User: The target is a response regulator receiver domain-containing protein from Pseudorhodoferax: MHSHSAFAYKGGPSRSLASSEASLPNDSGLSPMPQRVFLVEDNPLIRQTMTEMLEDVAGACVVAWADSEQPAIAQMRREPWDVALVDLFLREGSGLGVARAFMQRAAHQRLYVVTNYATPDIRERCMRQRVDGVFDKSTELDRLLAALEHGDSA

The starting design is a 70-residue minibinder: MSEEEILEREEREQKIWLELVAKRAYKRLREAENSGSSPEERRIVRRMIRFLPKAMRRLEKLVREFRRRQ

The predicted pose of the binder on its target:
């Protein structure tokens, strides 16, 4: 049970998007909306750096975060999100419990497990919770960021 | 565990994590130069490589400031 309340991301840059999609040459006609990310990570320094990387490298928007299983589940039900990034090993609870709670989710929602322990056995356990992918937090972050880059969801 | 011990562990975890991320990003960039990786993959890896030194410098600054206060 964390003593601070998780809350919506604040202080992030507000982006004024130009409404001219015709000037974006790599676009398939989709609106260039950033992915809304819910981040579950218990190390506050990693959480801050990952937030900055998701925003600066992939152009995503971290809308909220949690550091433990039960607060994550409660807040993910209340926050609008397109992608949840969930570390498996948390100080309280488990990211696998978060994945299990959202086995059924809206069609636009993706849940990825992001962990330093992405062994074949762990990947299989995660896939049984119907997650959309498992990424090693250290060696597969480029693949994750590419999947989150806005304007290319196909 | 003391507040100092928690912070030191968190800083160490982040440092190890960032070093591994940087090592992998550099390897990916080298592979892209040698093969036909997509423009999207190359763009992401280049952005990561530009971003990572900023993150490492911030971590180093936090560690120095913490040690001055002991």
């Amino acid at each position: 049970m964390h003593s601070h309340s998780a809350f919506a991301y604040k202080g992030g840059p507000s982006r004024s998007l130009a409404s001219s999609e015709a000037s974006l040459p790599n676009d398939s006609g989709l609106s260039p909306m950033p992915q809304r990310v819910f981040l579950v990570e218990d190390n506050p320094l990693i959480r801050q750096t990952m937030t900055e990387m998701l925003e600066d490298v992939a152009g995503a928007c971290v809308v909220a975060w949690a550091d433990s299983e039960q607060p994550a589940i409660a807040q993910m039900r209340r926050e609008p999100w397109d992608v949840a990034l969930v570390d498996l090993f948390l100080r309280e609870g488990s990211g696998l419990g978060v994945a299990r709670a959202f086995m059924q989710r809206a069609a636009h929602q993706r849940l990825y497990v992001v962990t330093n322990y992405a062994t074949p056995d762990i990947r299989e356990r995660c896939m049984r919770q119907r997650v959309d992918g498992v990424f090693d937090k250290s060696t597969e972050l480029d693949r994750l960021l590419a999947a989150l880059e806005h304007g290319d969801s196909a | 565990m003391s507040e100092e011990e928690i912070l030191e562990r968190e800083e160490r975890e982040q440092k190890i994590w960032l070093e591994l991320v940087a090592k992998r990003a550099y390897k990916r960039l080298r592979e892209a130069e040698n093969s036909g990786s997509s423009p999207e993959e190359r763009r992401i890896v280049r952005r990561m490589i530009r971003f990572l030194p900023k993150a490492m410098r911030r971590l180093e600054k936090l560690v120095r400031e913490f040690r001055r206060r002991q």

How does it sit?

Model: Two binder helices meet the target. On the first, Glu10, Glu13 and Gln14 hydrogen-bond around target Asn43 to Thr49, Trp17 lies against target Ile46, Met50 and Lys137, and Val21 touches target Leu141. On the second, Ile44, Met48 and Phe51 cover a largely nonpolar patch including target Met53, Val57 and Leu145. Binder arginines pair with target Glu52, Asp142 and Glu149. All structures and outcomes here are computed from modelled interfaces, not measured.

User: Does binding get better or worse in the first trial, Arg47Lys?

Model: Better, the predictions say. Lysine keeps the salt bridge to target Glu149 and the packing on target Val57. Arginine's hydrogen bond to that valine's backbone goes, as does binder Ile44's contact there, so the contacts don't explain the gain. Lys47 is carried forward.

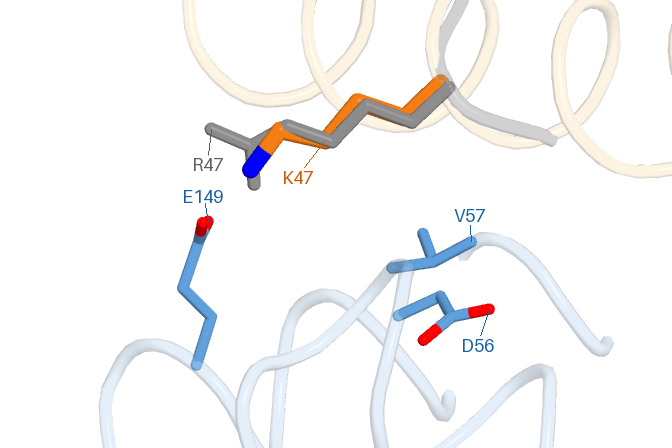
Arg47Lys near target Val57 and Glu149, with the old side chain gray, the new one orange and target residues blue. Each close-up shows one of several predicted models, with close polar atoms joined by dashes; only those that persist from model to model count as bonds in the text.

User: Which way does affinity move with Trp17His/Arg43Lys/Met48Tyr?

Model: Sharply downward, by prediction, and no reliable binding arrangement emerges. Histidine is smaller and more polar than the broadly packed tryptophan, and tyrosine puts a rigid ring where methionine fits against target Leu141 and Leu145. Either could matter, but this trial cannot separate the three mutations.

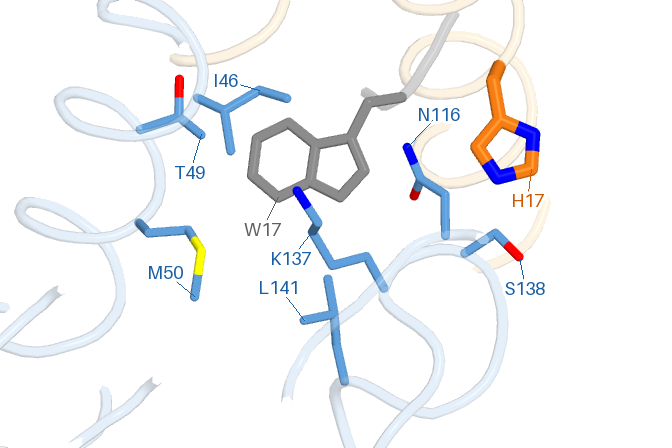
Trp17His amid target Ile46, Thr49, Met50 and Lys137.

User: What is the net effect of Val45His on the best design so far?

Model: A predicted loss. Valine in the second helix only grazes target Asp142, whereas histidine packs and hydrogen-bonds there. However, the binder shifts, and its Glu10 stops packing on target Asn43 and Pro44. The new bond apparently costs some fit elsewhere.

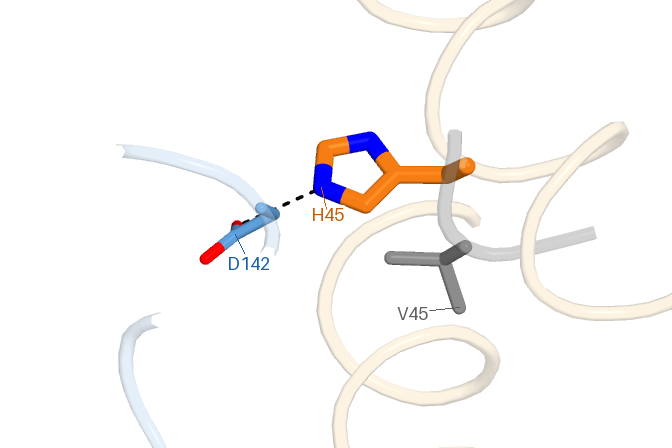
Val45His beside target Asp142.

User: What is the expected effect of Lys47Tyr?

Model: It is expected to diminish binding greatly, and the binder cannot be placed with confidence. Lysine and arginine both pair with target Glu149, which neutral tyrosine cannot do, so this position probably needs a flexible, positive side chain.

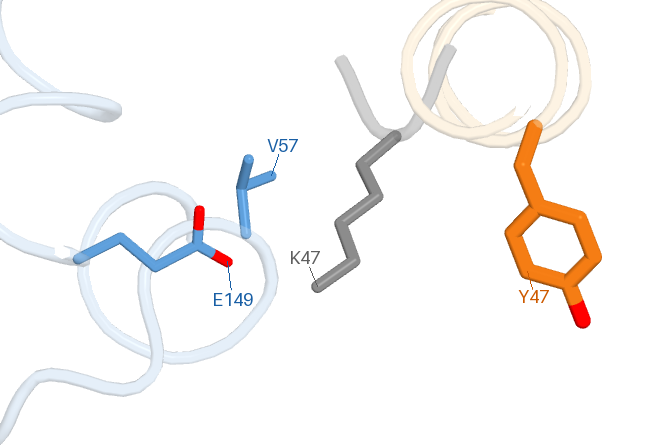
Lys47Tyr laid onto the earlier pose, near target Val57 and Glu149.

User: Does Arg43Trp hurt or help?

Model: It hurts predicted binding. Arginine bridges to target Glu149, while tryptophan finds no lasting contact. The lost bridge need not be the cause, since a bulky aromatic ring may simply suit this polar edge poorly.

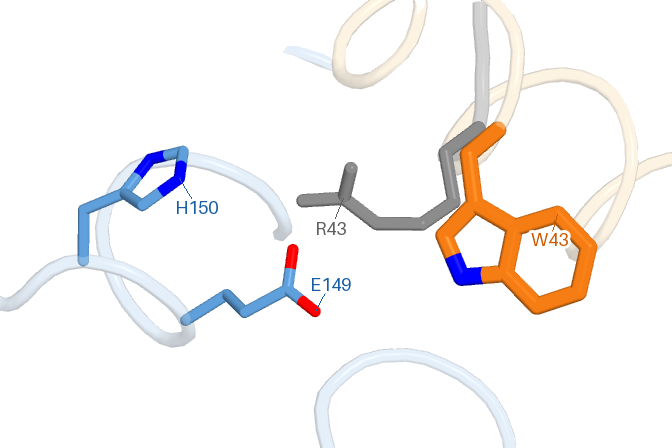
Arg43Trp near target Glu149 and His150.

User: Does Arg28Met damage the interface?

Model: Yes, predicted binding suffers badly, with no dependable pose. Arginine in the first helix forms a salt bridge with target Asp142. Methionine has length but no charge, which suggests that the pairing helps hold this end in place.

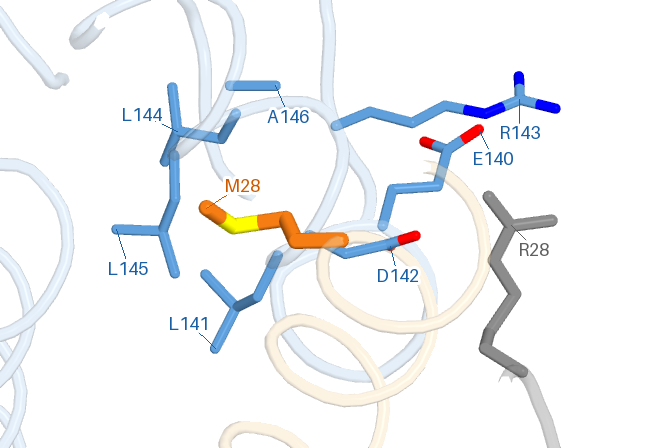
Arg28Met laid onto the earlier pose, near target Asp142 and Arg143.

User: Is binding better or worse with Phe66Met?

Model: Better, according to the model. Phenylalanine, late in the second helix, has no stable target contact, and methionine just brushes target Leu45. Binder Arg58 gains a salt bridge to target Asp56, while binder Gln14 loses its bond to target Leu45's backbone. The benefit may be indirect. Met66 stays.

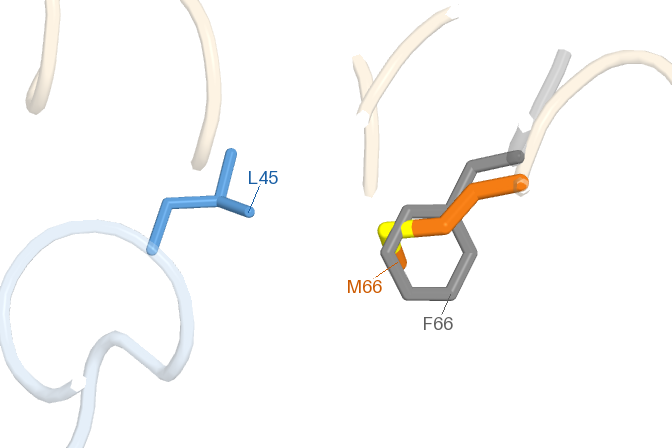
Phe66Met near target Leu45.

User: Where does affinity go with Glu10Asp?

Model: Essentially nowhere, as computed. The shorter acid keeps the backbone hydrogen bond with target Asn43 and trades packing on target Pro44 for Leu45. Either length seems to fit, and Glu10 remains.

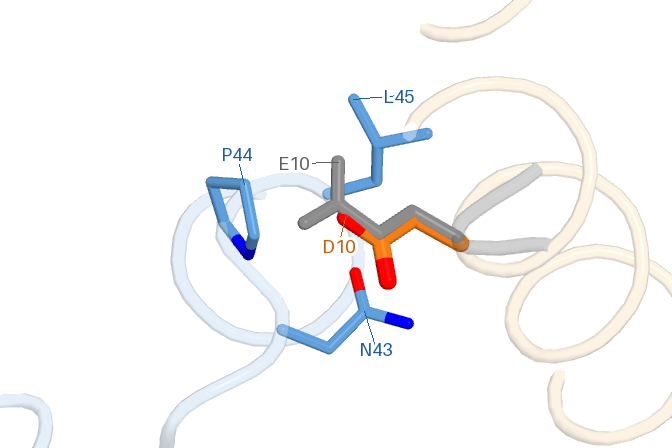
Glu10Asp beside target Asn43, Pro44 and Leu45.

User: What is the net result of Leu20Asn/Arg24Lys/Met66Phe?

Model: A net loss in predicted binding. Asn20 hardly reaches target Ser138, where leucine packs. Lys24 still touches target Thr139 but lacks arginine's bond to its backbone. Restoring Phe66 undoes an earlier gain, and binder Arg58's bridge to target Asp56 disappears. The blame cannot be apportioned.

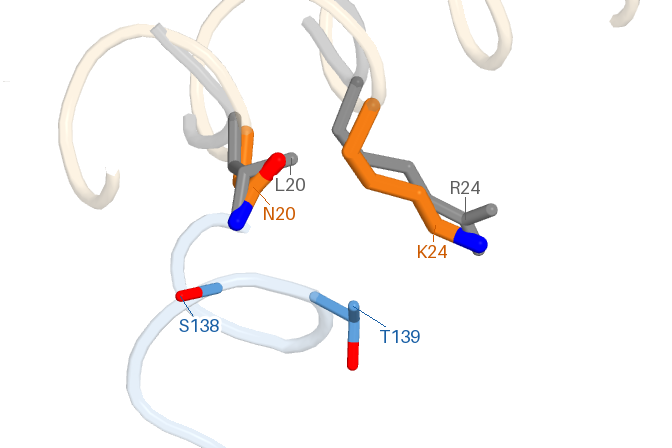
Leu20Asn and Arg24Lys beside target Ser138 and Thr139.

User: What should I expect from Val21Ala?

Model: Expect much weaker binding. Valine rests on target Ser138 and Leu141, which alanine's lone methyl scarcely reaches. Contacts elsewhere come and go, but the likeliest cause is a gap left in the nonpolar packing.

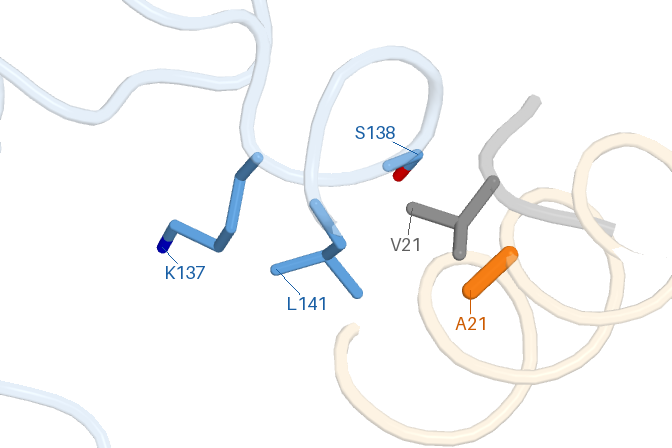
Val21Ala near target Ser138 and Leu141.

User: Does Met48Leu help or hurt?

Model: Neither, in the predictions. Leucine keeps target Leu145 and exchanges target Leu141 and Asp142 for Met53, which binder Trp17 now also touches. One nonpolar fit seems to substitute for another. Met48 is retained.

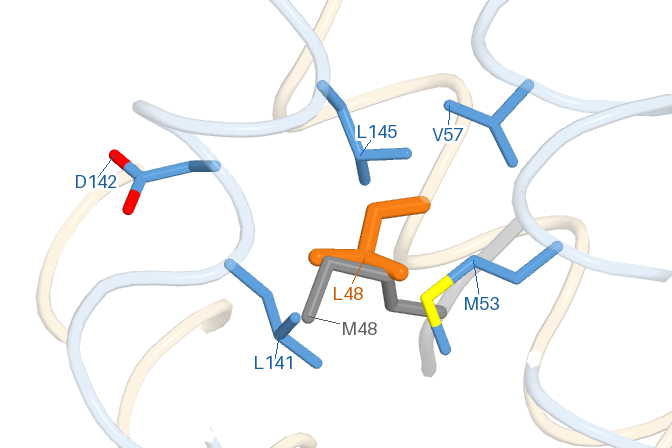
Met48Leu among target Met53, Leu141 and Leu145.

User: Does Glu11Leu/Glu13Gln/Arg24Asp harm the interface?

Model: No, it is predicted to benefit binding. Leu11 packs on target Leu45, which glutamate only skims, and Gln13 preserves the hydrogen bond to target Asn43. Asp24 sits near the like charge of target Asp142 and drops the bond to target Thr139's backbone, but binder Arg28 takes that bond over. Binder Gln14 regains its backbone bond, while Arg58 loses target Asp56. No single mutation can be credited, and all three are carried forward.

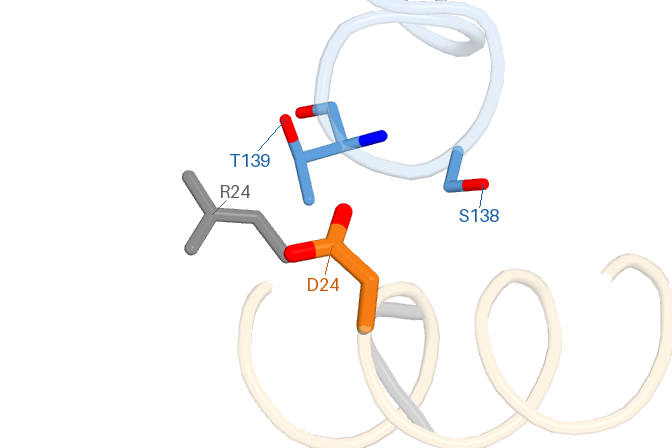
Arg24Asp beside target Ser138 and Thr139.

User: Does binding improve or worsen with Glu41Met?

Model: Most likely neither, by prediction. Glutamate has no persistent target contact, while methionine lies against target Asp142 and Arg143. Binder Met48 loses target Leu141, perhaps cancelling any benefit. Glu41 stays.

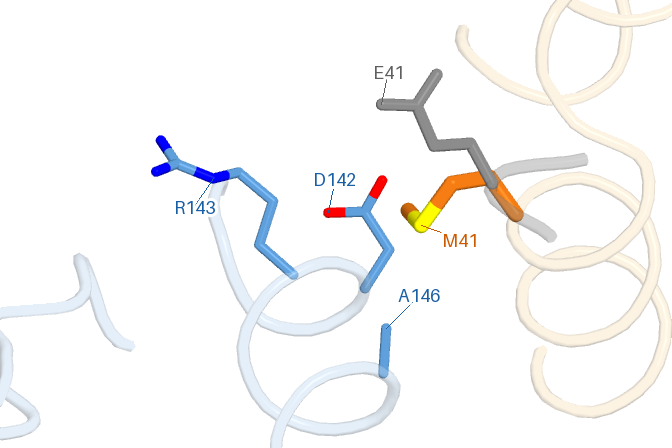
Glu41Met near target Asp142 and Arg143.

User: Which way does affinity move with Met48Leu in the updated design?

Model: Predicted affinity stays put. Leucine again reaches target Met53, as does binder Trp17, but now gives up all three of methionine's partners, target Leu141, Asp142 and Leu145. The patch seems to tolerate either residue, and methionine is kept.

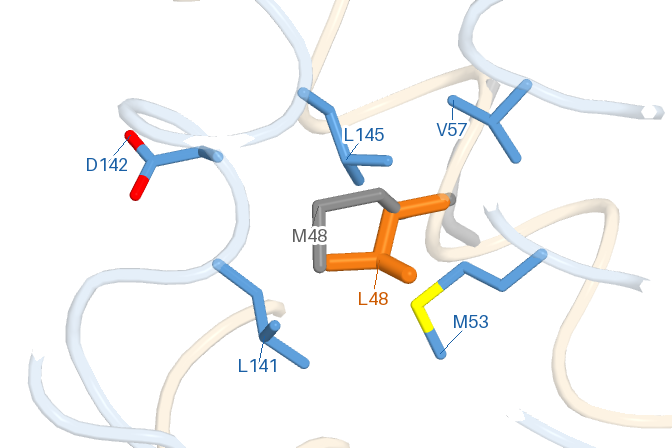
Met48Leu among target Met53, Leu141, Asp142 and Leu145.

User: What is the net effect of Gln13Leu?

Model: A large predicted loss. Glutamine, like the original glutamate, hydrogen-bonds to target Asn43. Leucine cannot, and it settles on nothing else, so this position probably needs a polar tip.

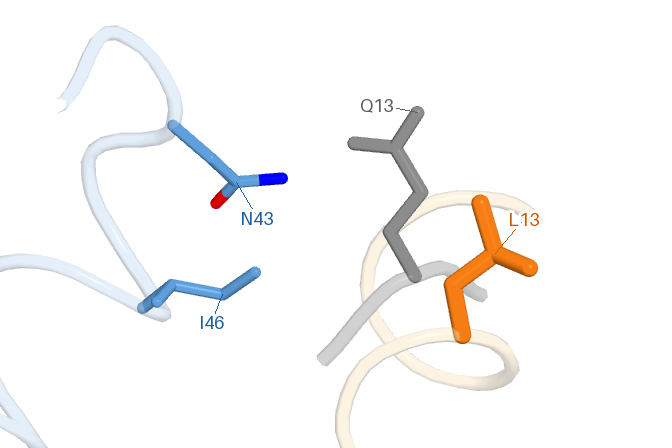
Gln13Leu near target Asn43 and Ile46.

User: What effect is expected from Val45Ile?

Model: No real effect is expected. Both residues pack on target Asp142 in this design, though binder Ile44 loses target Leu145. A modest branched side chain seems to fit where histidine shifts the pose. Val45 remains.

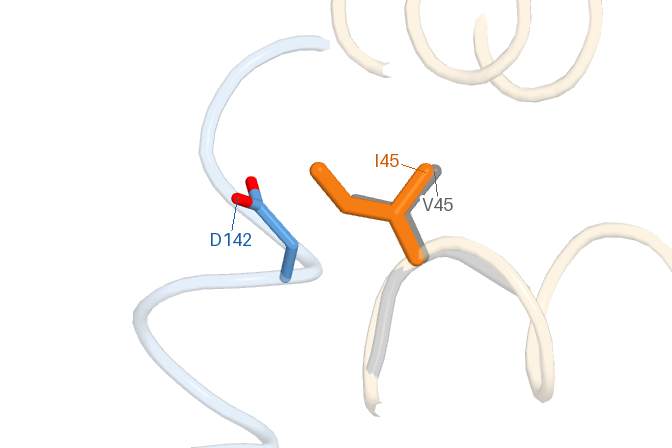
Val45Ile beside target Asp142.

User: Does Glu10Asp hurt or help at this stage?

Model: Neither, as modelled. Aspartate again keeps the backbone bond with target Asn43 and swaps target Pro44 for Leu45. It also lacks glutamate's salt bridge to target Arg91, which therefore looks dispensable. Glu10 stays.

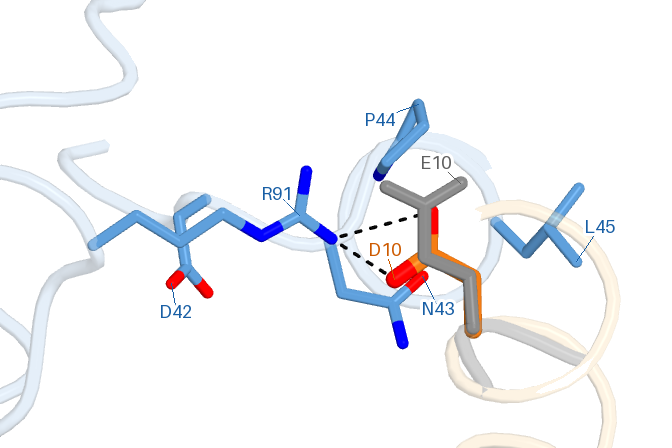
Glu10Asp near target Asn43, Leu45 and Arg91.

User: Does Arg43Lys on its own damage the interface?

Model: No, predicted binding holds, although lysine loses the bridge to target Glu149 and makes no other steady contact. That points to tryptophan itself as the trouble in Arg43Trp, and to the other two mutations in Trp17His/Arg43Lys/Met48Tyr. Arg43 is kept.

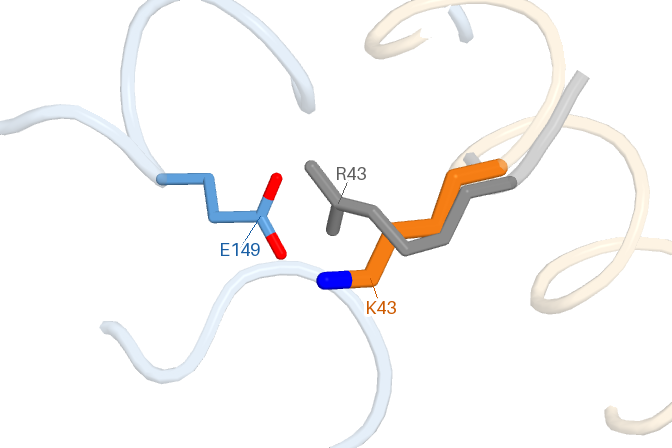
Arg43Lys near target Glu149.

User: Which design is best overall?

Model: The one carrying Glu11Leu/Glu13Gln/Arg24Asp/Arg47Lys/Phe66Met. It is predicted to bind far better than the start, with a confidently modelled interface: MSEEEILERELRQQKIWLELVAKDAYKRLREAENSGSSPEERRIVRKMIRFLPKAMRRLEKLVREMRRRQ

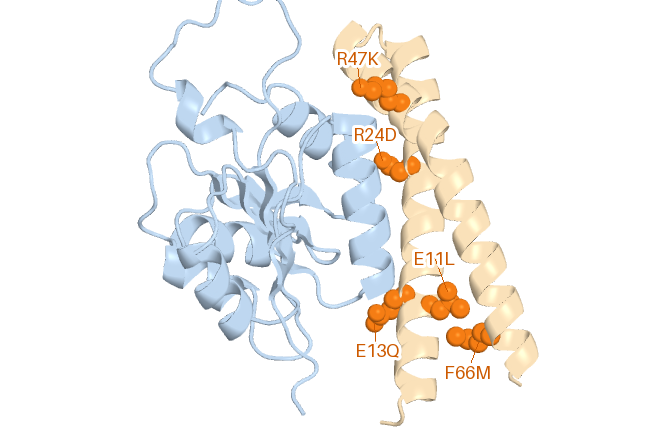
The final complex, with the target pale blue, the binder pale orange and side chains that differ from the start as orange spheres.

User: What does this target want from a binder?

Model: The predictions favor a nonpolar centre with specific polar anchors. Binder Val21 supplies bulk against target Leu141, and position 48 takes methionine or leucine. Trp17, Ile44 and Phe51 also pack broadly, though none is tested alone. The anchors are a hydrogen-bonding residue at binder position 13 for target Asn43, arginine at 28 for target Asp142, and a positive residue at 47, preferably lysine, for target Glu149. Methionine is favored over phenylalanine at 66, while Leu11 and Asp24 are supported only together with Gln13.

Binder positions 10, 41 and 43 tolerate some change, and extra contacts alone do not guarantee a gain. The predictions argue against shrinking Val21, giving the anchors nonpolar or aromatic replacements, and placing tryptophan at 43 or histidine at 45.